The target is the mesencephalic astrocyte-derived neurotrophic factor homolog from Panpulmonata.

Target sequence: MTFCLITKKEKNERDCEVCIGTIKKFKKEISDELYDNTEKLEAVFRKFCKKFPNGGKENRFCYYVGGTEDAATGILSNVIKPLSYHLPANKICEKLKAMDAQICELRHDVKPDYTKLNKMKVGELKKILSNWGEDSACKGCAEKSDFIKKIRE

Starting minibinder sequence: SMLRRMILAAIRFLREILDIVRRQGNDPIMEEFIVSFIEDLEIMLKKLENGELSEEEKEEVFEQVKEYMIAARSMARKAQ

Modelled complex:
Amino acid sequence: MTFCLITKKEKNERDCEVCIGTIKKFKKEISDELYDNTEKLEAVFRKFCKKFPNGGKENRFCYYVGGTEDAATGILSNVIKPLSYHLPANKICEKLKAMDAQICELRHDVKPDYTKLNKMKVGELKKILSNWGEDSACKGCAEKSDFIKKIRE
Amino acid sequence: SMLRRMILAAIRFLREILDIVRRQGNDPIMEEFIVSFIEDLEIMLKKLENGELSEEEKEEVFEQVKEYMIAARSMARKAQ
């Protein structure tokens, strides 16, 4: 579902994307009864946050909002209380952004479009390999197809 | 239009909740969100009435108003 920007003054589609996505994922994993018990909601949210890889974008979001063991204590209510009201993820993230701009600056990494590699120039393919540190892996590459094969690996 | 009537109904309901929350005076966070919802809905209504929304944007507004009503009903229950 596309995030609605109709009411926003200056927003882009990626603003708060990690915050919004993470909260939407959490909402899909819990039952409606949980929203009525904030202590359980908080405990389940902390357990949810443990599932994310350390250092990943969702793990960092969880850290910023107080959802990890090493995060500041006492700030998680800024997520839990709005969640208990069934607020949409975008409204929750608006509030969180006002508290800590880092929360909405989180972005997922952008990957190359692998379905379009055949349309790219060899120079562009080399840049992808160089960005990955794979220049030496393609030392024997002579044709465009060699570079594409290496990228797909 | 159906969308216009939905937006007006949402605004009316939220104003009723806002009155309750303000009289109780014990949940400034809920009050802030209700005010923010009403502001958003008023922007949506103005753009709809001015013909400023594409058909795709009207669909987005429709889905967002439904989400706002779910939250509004939850806030009303908790305010009681």
């Amino acid at each position: 579902m596309t995030f609605c920007l109709i009411t926003k003054k200056e927003k882009n589609e990626r603003d708060c994307e990690v915050c919004i996505g993470t909260i939407k994922k959490f909402k899909k994993e819990i039952s409606d009864e949980l929203y009525d018990n904030t202590e359980k909601l908080e405990a389940v949210f902390r357990k949810f946050c443990k599932k994310f890889p350390n250092g990943g974008k969702e793990n960092r979001f969880c850290y910023y909002v107080g959802g990890t063991e090493d995060a500041a204590t006492g700030i998680l209510s800024n997520v839990i209380k709005p969640l208990s009201y069934h607020l949409p993820a975008n409204k929750i993230c608006e509030k969180l952004k006002a508290m800590d701009a880092q929360i909405c600056e989180l972005r997922h990494d952008v990957k190359p479009d692998y379905t379009k590699l055949n349309k790219m120039k060899v120079g562009e393919l080399k840049k992808i390999l160089s960005n990955w540190g794979e220049d030496s892996a393609c030392k024997g590459c002579a044709e465009k197809s060699d570079f594409i094969k290496k990228i797909r690996e | 239009s159906m969308l216009r009537r939905m937006i007006l109904a949402a605004i009316r309901f939220l104003r009723e909740i806002l009155d309750i929350v303000r009289r109780q005076g014990n949940d400034p966070i809920m009050e802030e969100f209700i005010v923010s919802f009403i502001e958003d809905l008023e922007i949506m209504l103005k753009k709809l009435e001015n013909g400023e929304l594409s058909e795709e944007e009207k669909e987005e507004v429709f889905e967002q108003v439904k989400e706002y009503m779910i939250a509004a009903r939850s806030m009303a229950r908790k305010a009681q």

All structures and binding effects described here are computed, and would need experiments to confirm them.

The first design makes two swaps in the binder's second helix, Met30Ile and Phe33Tyr. Met30 rests on the target's Tyr85, and Phe33 on its Pro82, Leu87 and Lys95. The prediction is essentially unchanged. Ile30 still meets Tyr85, while Tyr33 keeps only Leu87, so the starting sequence remains the working design.

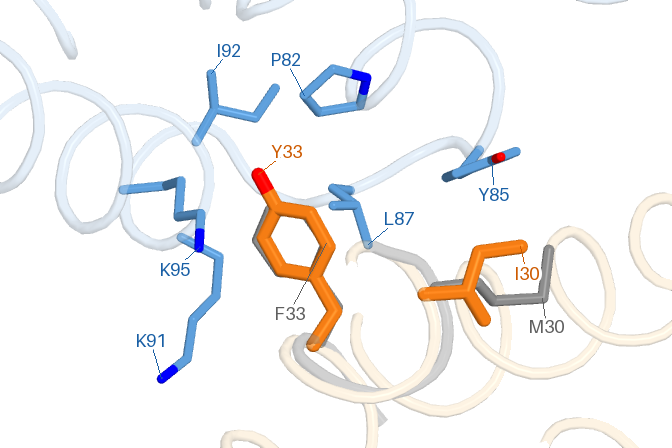
Phe33Tyr and Met30Ile near the target's Pro82, Tyr85, Leu87 and Lys95, with old side chains gray, new ones orange and target residues blue. Here and below, any dashes link polar atoms that lie close in one sampled model; the text goes by what most predictions agree on, which may be fewer bonds.

Phe37Lys and Ile43Val alter the same helix, where Phe37 lies against the target's Lys91 and Ile43 against its Thr7. This design comes out far behind in the prediction. No reliable binding arrangement emerges, so repulsion between Lys37 and the target's Lys91 is only a possible explanation.

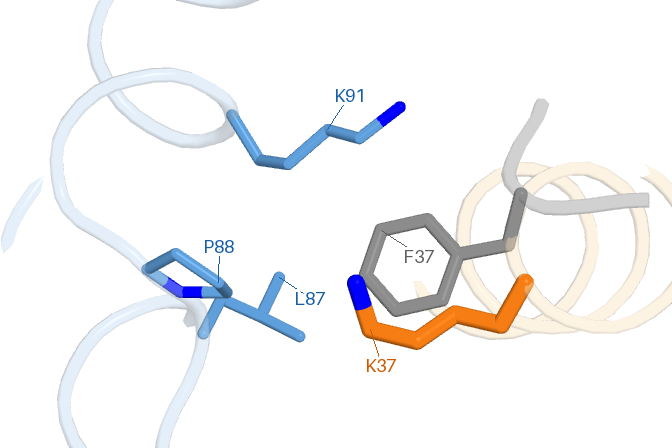
Phe37Lys with the target's Leu87, Pro88 and Lys91.

Arg77Ser shortens a third-helix residue that has no lasting contact with the target. The swap is computed to be neutral and is not kept. Serine makes no stable contact either.

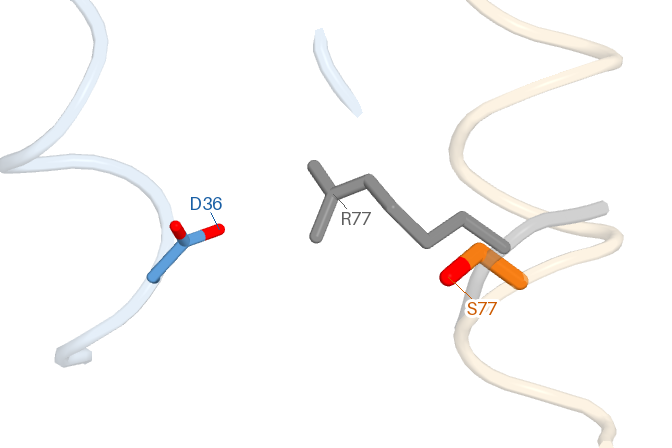
Arg77Ser with the target's Asp36.

Phe37Arg changes only the ring that lies against the target's Lys91. The design is predicted to bind much more weakly. Arginine still touches Lys91 but brings a like charge close to it, and the binder loses Ser36's hydrogen bond to Lys91 and Tyr68's packing on Pro88. Repulsion is the likely cause, as it may have been with lysine.

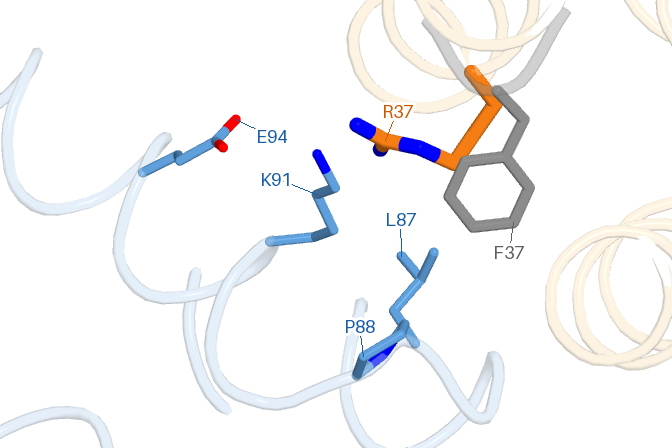
Phe37Arg with the target's Leu87, Pro88, Lys91 and Glu94.

Asp27Ile and Glu32Trp remove two acids. Asp27, in a binder loop, forms a salt bridge with the target's Lys81 and a hydrogen bond to its Tyr85, while Glu32 pairs with its Lys95. The design comes out level in the prediction and is set aside. Ile27 has no steady partner, but Trp32 lies against the target's Glu94 and Lys95, so new packing may offset the lost polar bonds.

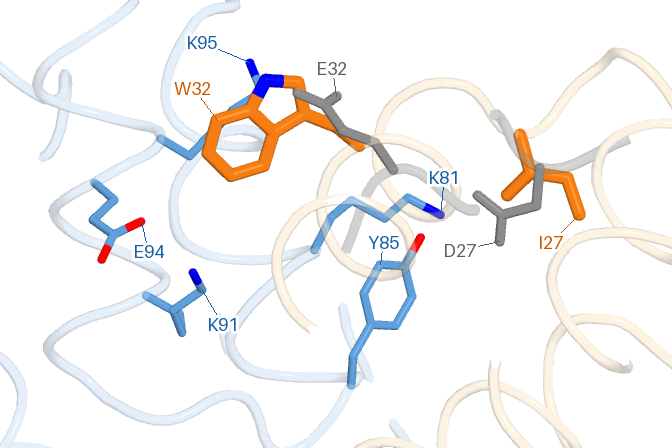
Glu32Trp and Asp27Ile with the target's Lys81, Tyr85, Glu94 and Lys95.

Glu57Lys reverses the charge of a third-helix residue that touches the target's Ile6. Predicted binding is about the same, and the working design stands. Lys57 makes no lasting contact and the binder's Met44 leaves the target's Thr7, suggesting that neither contact is essential.

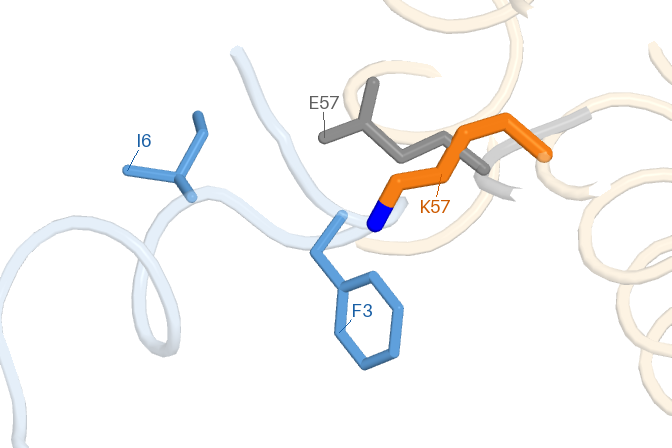
Glu57Lys with the target's Phe3 and Ile6.

Met44Leu and Met75Glu act at opposite ends of the interface, where Met44 covers the target's Thr7 and Met75 its Tyr85. The pair is computed to be strongly unfavorable. The binder shifts, moving Leu44 onto the target's Leu5 and Ile6 and breaking the salt bridges to its Lys81 and Lys95. Glu75 hardly reaches Tyr85. A charge may be a poor substitute for methionine against that ring, though either swap could be responsible.

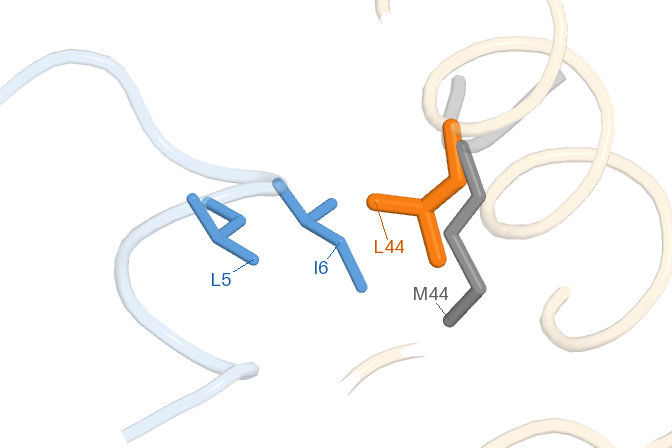
Met44Leu with the target's Leu5 and Ile6, the old binder laid onto the new pose.

Ile29Leu reshapes a second-helix side chain that leans on the target's Lys81. The design is predicted to bind more tightly and becomes the working design. Leu29 reaches both Lys81 and Tyr85, while the binder's Phe33 gains contact with Tyr85 and its Glu67 with Pro88. Leucine branches farther from the backbone and favors helices, which may help this nonpolar patch settle.

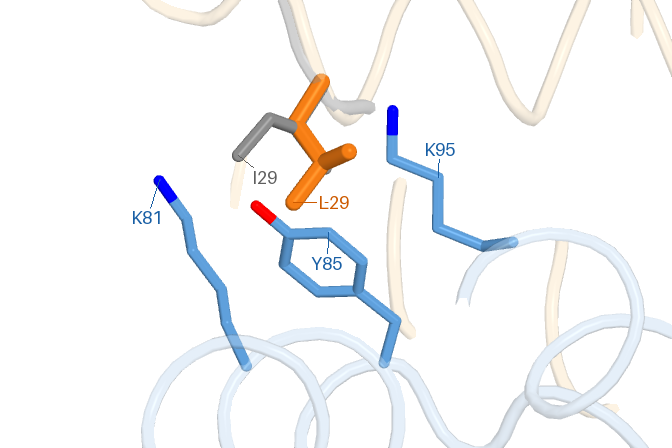
Ile29Leu with the target's Lys81, Tyr85 and Lys95.

The next design combines Phe37Tyr and Lys78Met. Phe37 now touches the target's Leu87, Pro88 and Lys91, while Lys78, in the third helix, pairs with its Asp36 and rests on its Tyr85. Predicted binding is much weaker. Tyr37 loses Pro88, and the binder's Tyr68 loses both Pro88 and Lys91. Met78 packs against the target's Ser84 and Tyr85 but cannot form the salt bridge. The added hydroxyl, the missing charge or both could be to blame.

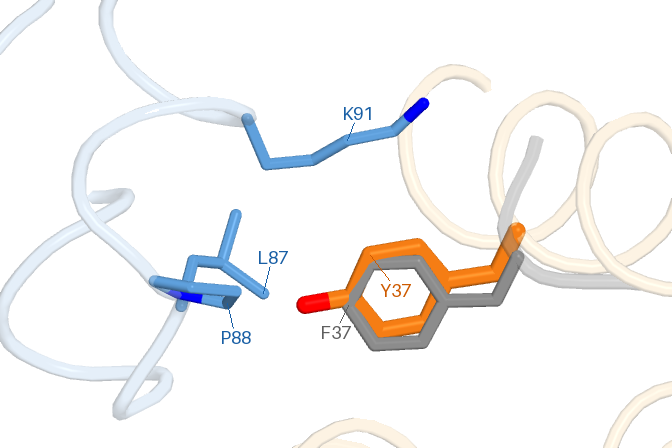
Phe37Tyr with the target's Leu87, Pro88 and Lys91.

Lys46Arg exchanges basic residues at a second-helix position with no stable target contact. The prediction hardly moves, and the swap is dropped. Arginine likewise finds no partner.

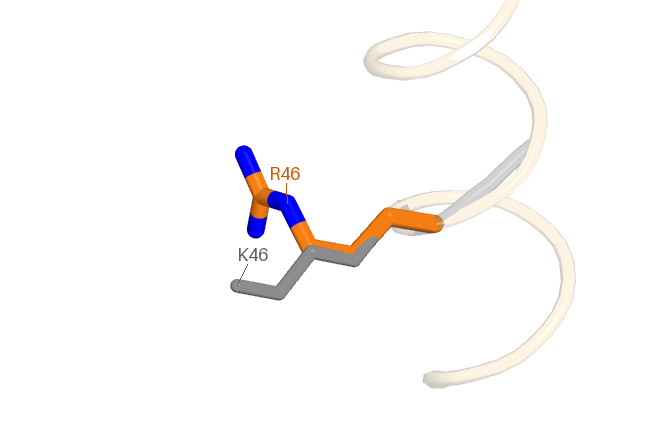
Lys46Arg, with no target residue close enough to be drawn.

Asp27Asn and Tyr68Phe follow. Asp27 bonds to the target's Lys81 and Tyr85, and Tyr68, in the third helix, lies on its Pro88 and Lys91. This design comes out ahead in the prediction, and both swaps are carried forward. Asn27 gives up the salt bridge but keeps the hydrogen bond, and Phe68 preserves the packing. The binder's Ser36 gains a hydrogen bond to Glu94, and its Arg77 a salt bridge to the target's Asp36. A ring without a hydroxyl may suit this patch better, but the two effects cannot be separated.

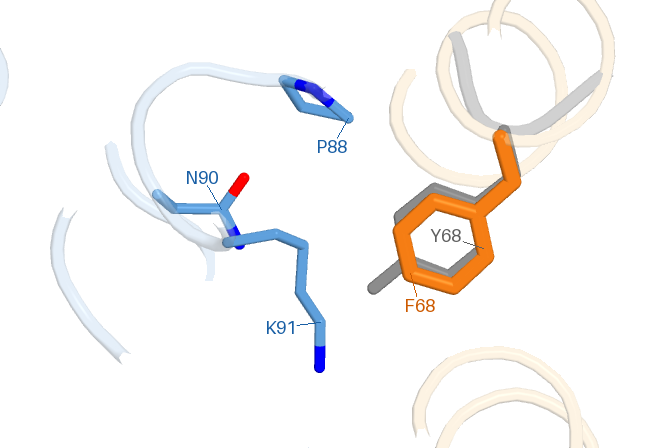
Tyr68Phe with the target's Pro88, Asn90 and Lys91.

Leu29Trp and Ser36Ile enlarge two second-helix residues. Leu29 touches the target's Lys81, and Ser36 hydrogen-bonds to its Lys91 and Glu94. Together the swaps are computed to be highly unfavorable. Trp29 reaches Lys81 and Pro82, while the binder's Phe33 loses Pro82 and Tyr85. Ile36 touches Lys91 but has no hydroxyl to offer. Crowding and lost hydrogen bonds are both plausible causes.

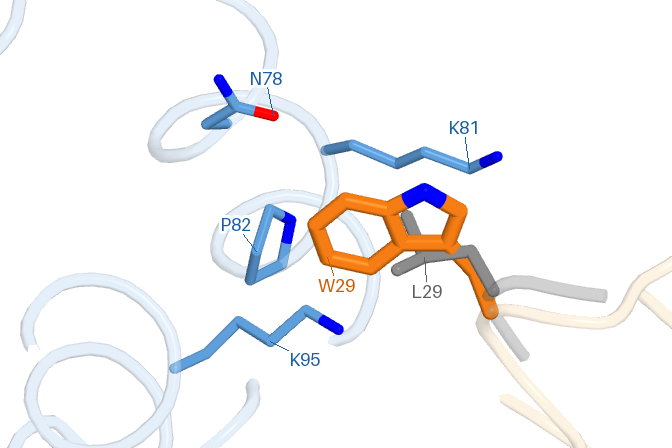
Leu29Trp with the target's Asn78, Lys81, Pro82 and Lys95.

Glu49Asp trims a second-helix acid that does not engage the target. The design ties in the prediction and is not adopted. Aspartate also stays clear of the interface.

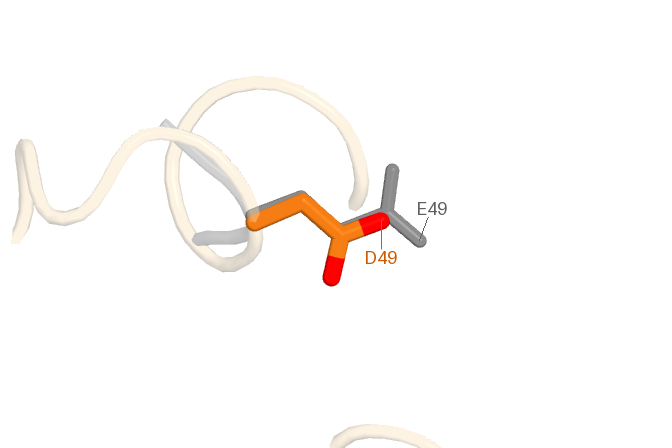
Glu49Asp, with no target residue near enough to be drawn.

Glu67Thr alters a third-helix residue resting on the target's Pro88. The design is predicted to bind more weakly. Thr67 keeps that contact and some packing appears elsewhere, but the binder's Ser36, Gln64 and Arg77 lose their polar bonds to the target's Glu94, Asn90 and Asp36, respectively. Threonine is less suited to a helix and may disturb the alignment those bonds need.

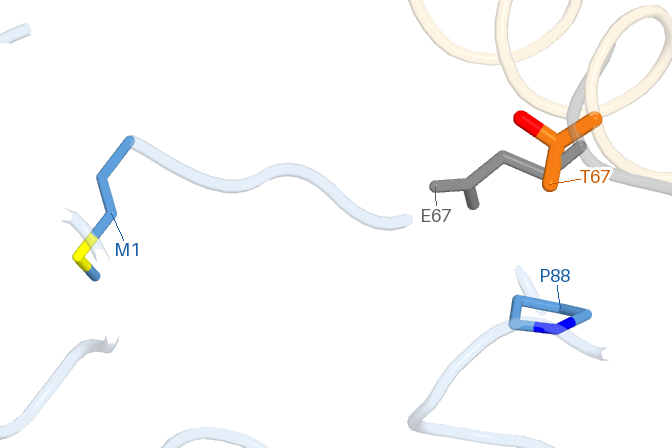
Glu67Thr with the target's Met1 and Pro88.

Leu29Glu and Phe68Asp put acids where leucine meets the target's Lys81 and phenylalanine meets its Pro88 and Lys91. The pair comes out behind in the prediction. Glu29 forms a salt bridge with Lys81, but Asp68 only grazes Pro88. The new charge pair apparently does not repay the lost nonpolar surface.

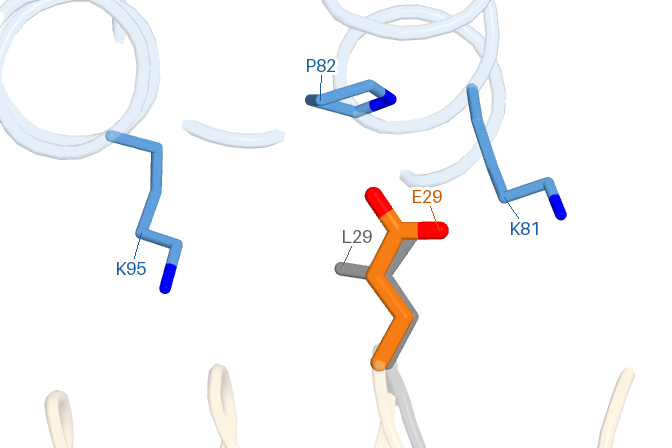
Leu29Glu with the target's Lys81, Pro82 and Lys95.

Phe37Ile replaces the ring, currently against the target's Leu87 and Lys91, with a smaller branched side chain. The swap is computed to be favorable and joins the working design. Ile37 only brushes those residues, and the binder's Phe33 loses Tyr85, so the contacts do not explain the gain. A compact nonpolar residue may simply fit more easily here than the larger or more polar ones tried.

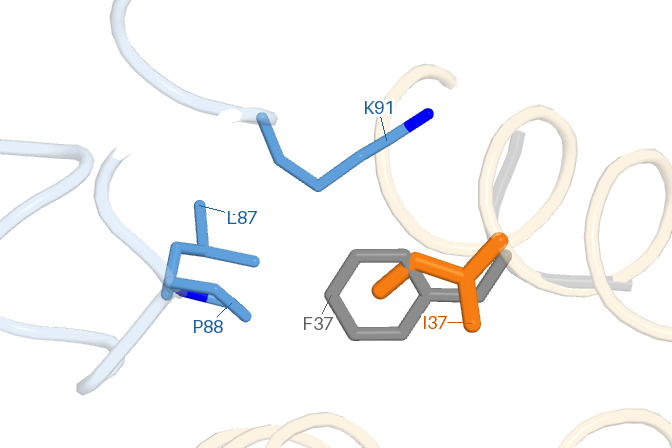
Phe37Ile with the target's Leu87, Pro88 and Lys91.

Asn27Val removes the loop amide that hydrogen-bonds to the target's Tyr85. Predicted binding is little changed, and asparagine stays. Val27 makes no steady contact, while the binder's Leu29 picks up Pro82. As with isoleucine here, the hydrogen bond seems dispensable.

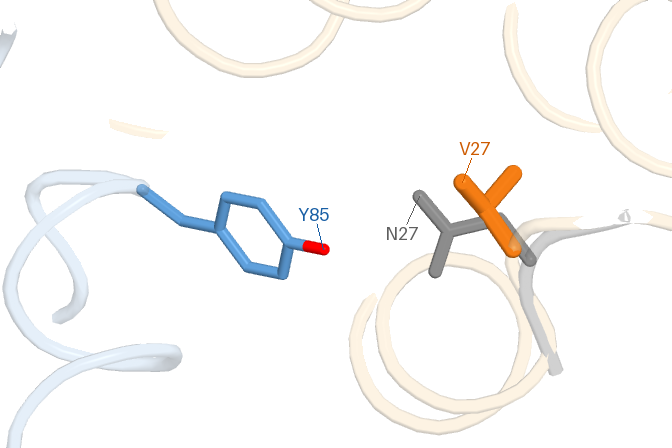
Asn27Val with the target's Tyr85.

Lys47Met changes a second-helix residue that hydrogen-bonds to the backbone of the target's Ile6 and sits near the like charge of its Lys11. The swap is computed to be neutral and is left out. Met47 packs against Ile6 and the binder's Asp40 gains a salt bridge to Lys9, but nearby packing on the target's Cys4, Ile6 and Thr7 is partly lost. These changes may cancel.

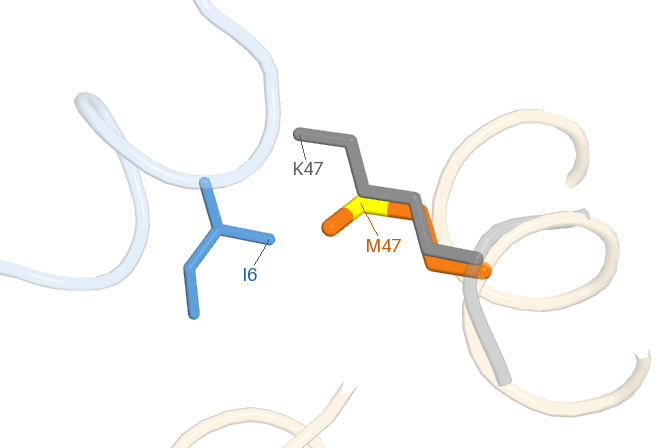
Lys47Met with the target's Ile6.

Glu60Phe places a ring in the third helix, where glutamate scarcely touches the target's Ile6. The design draws level in the prediction and is not retained. Phe60 only skims the target's Thr2 and Ile6, probably burying too little surface to matter.

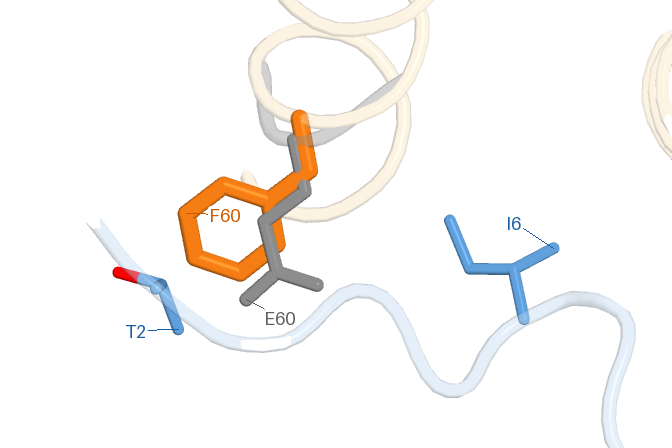
Glu60Phe with the target's Thr2 and Ile6.

The best design overall carries Asp27Asn, Ile29Leu, Phe37Ile and Tyr68Phe. It comes out far ahead of the start in the prediction, with a confidently modelled interface.

Final sequence: SMLRRMILAAIRFLREILDIVRRQGNNPLMEEFIVSIIEDLEIMLKKLENGELSEEEKEEVFEQVKEFMIAARSMARKAQ

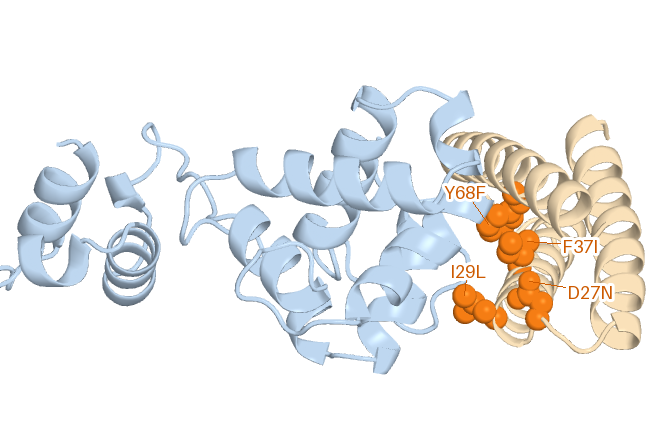
The final complex, with the target pale blue, the binder pale orange and side chains that differ from the start as orange spheres.

The predictions favor a binder that covers the target's surface from Lys81 to Lys95 with well-fitted nonpolar side chains. The binder's Leu29, Met30 and Met75 gather around Tyr85, Phe33 spans Pro82, Leu87 and Lys95, and Phe68 lies on Pro88 and Lys91. Binder position 37 does best with compact, nonpolar isoleucine, and position 67 prefers glutamate to threonine.

Polar residues complete the modelled interface. The binder's Glu32 and Asp40 pair with Lys95 and Lys91, its Ser36 hydrogen-bonds to Lys91 and Glu94, and its Arg77 and Lys78 meet the target's Asp36. Binder residues 43, 44, 53 and 61 add nonpolar packing on the target's Ile6 and Thr7, while positions 27, 46, 47, 49, 57 and 60 appear tolerant.

The clearest thing to avoid is a positive charge at binder position 37, beside the target's Lys91. The predictions also caution against acids at 29, 68 or 75, tryptophan at 29, leucine at 44, tyrosine at 37, and loss of Ser36 or Lys78, although each of these was tested only alongside another swap.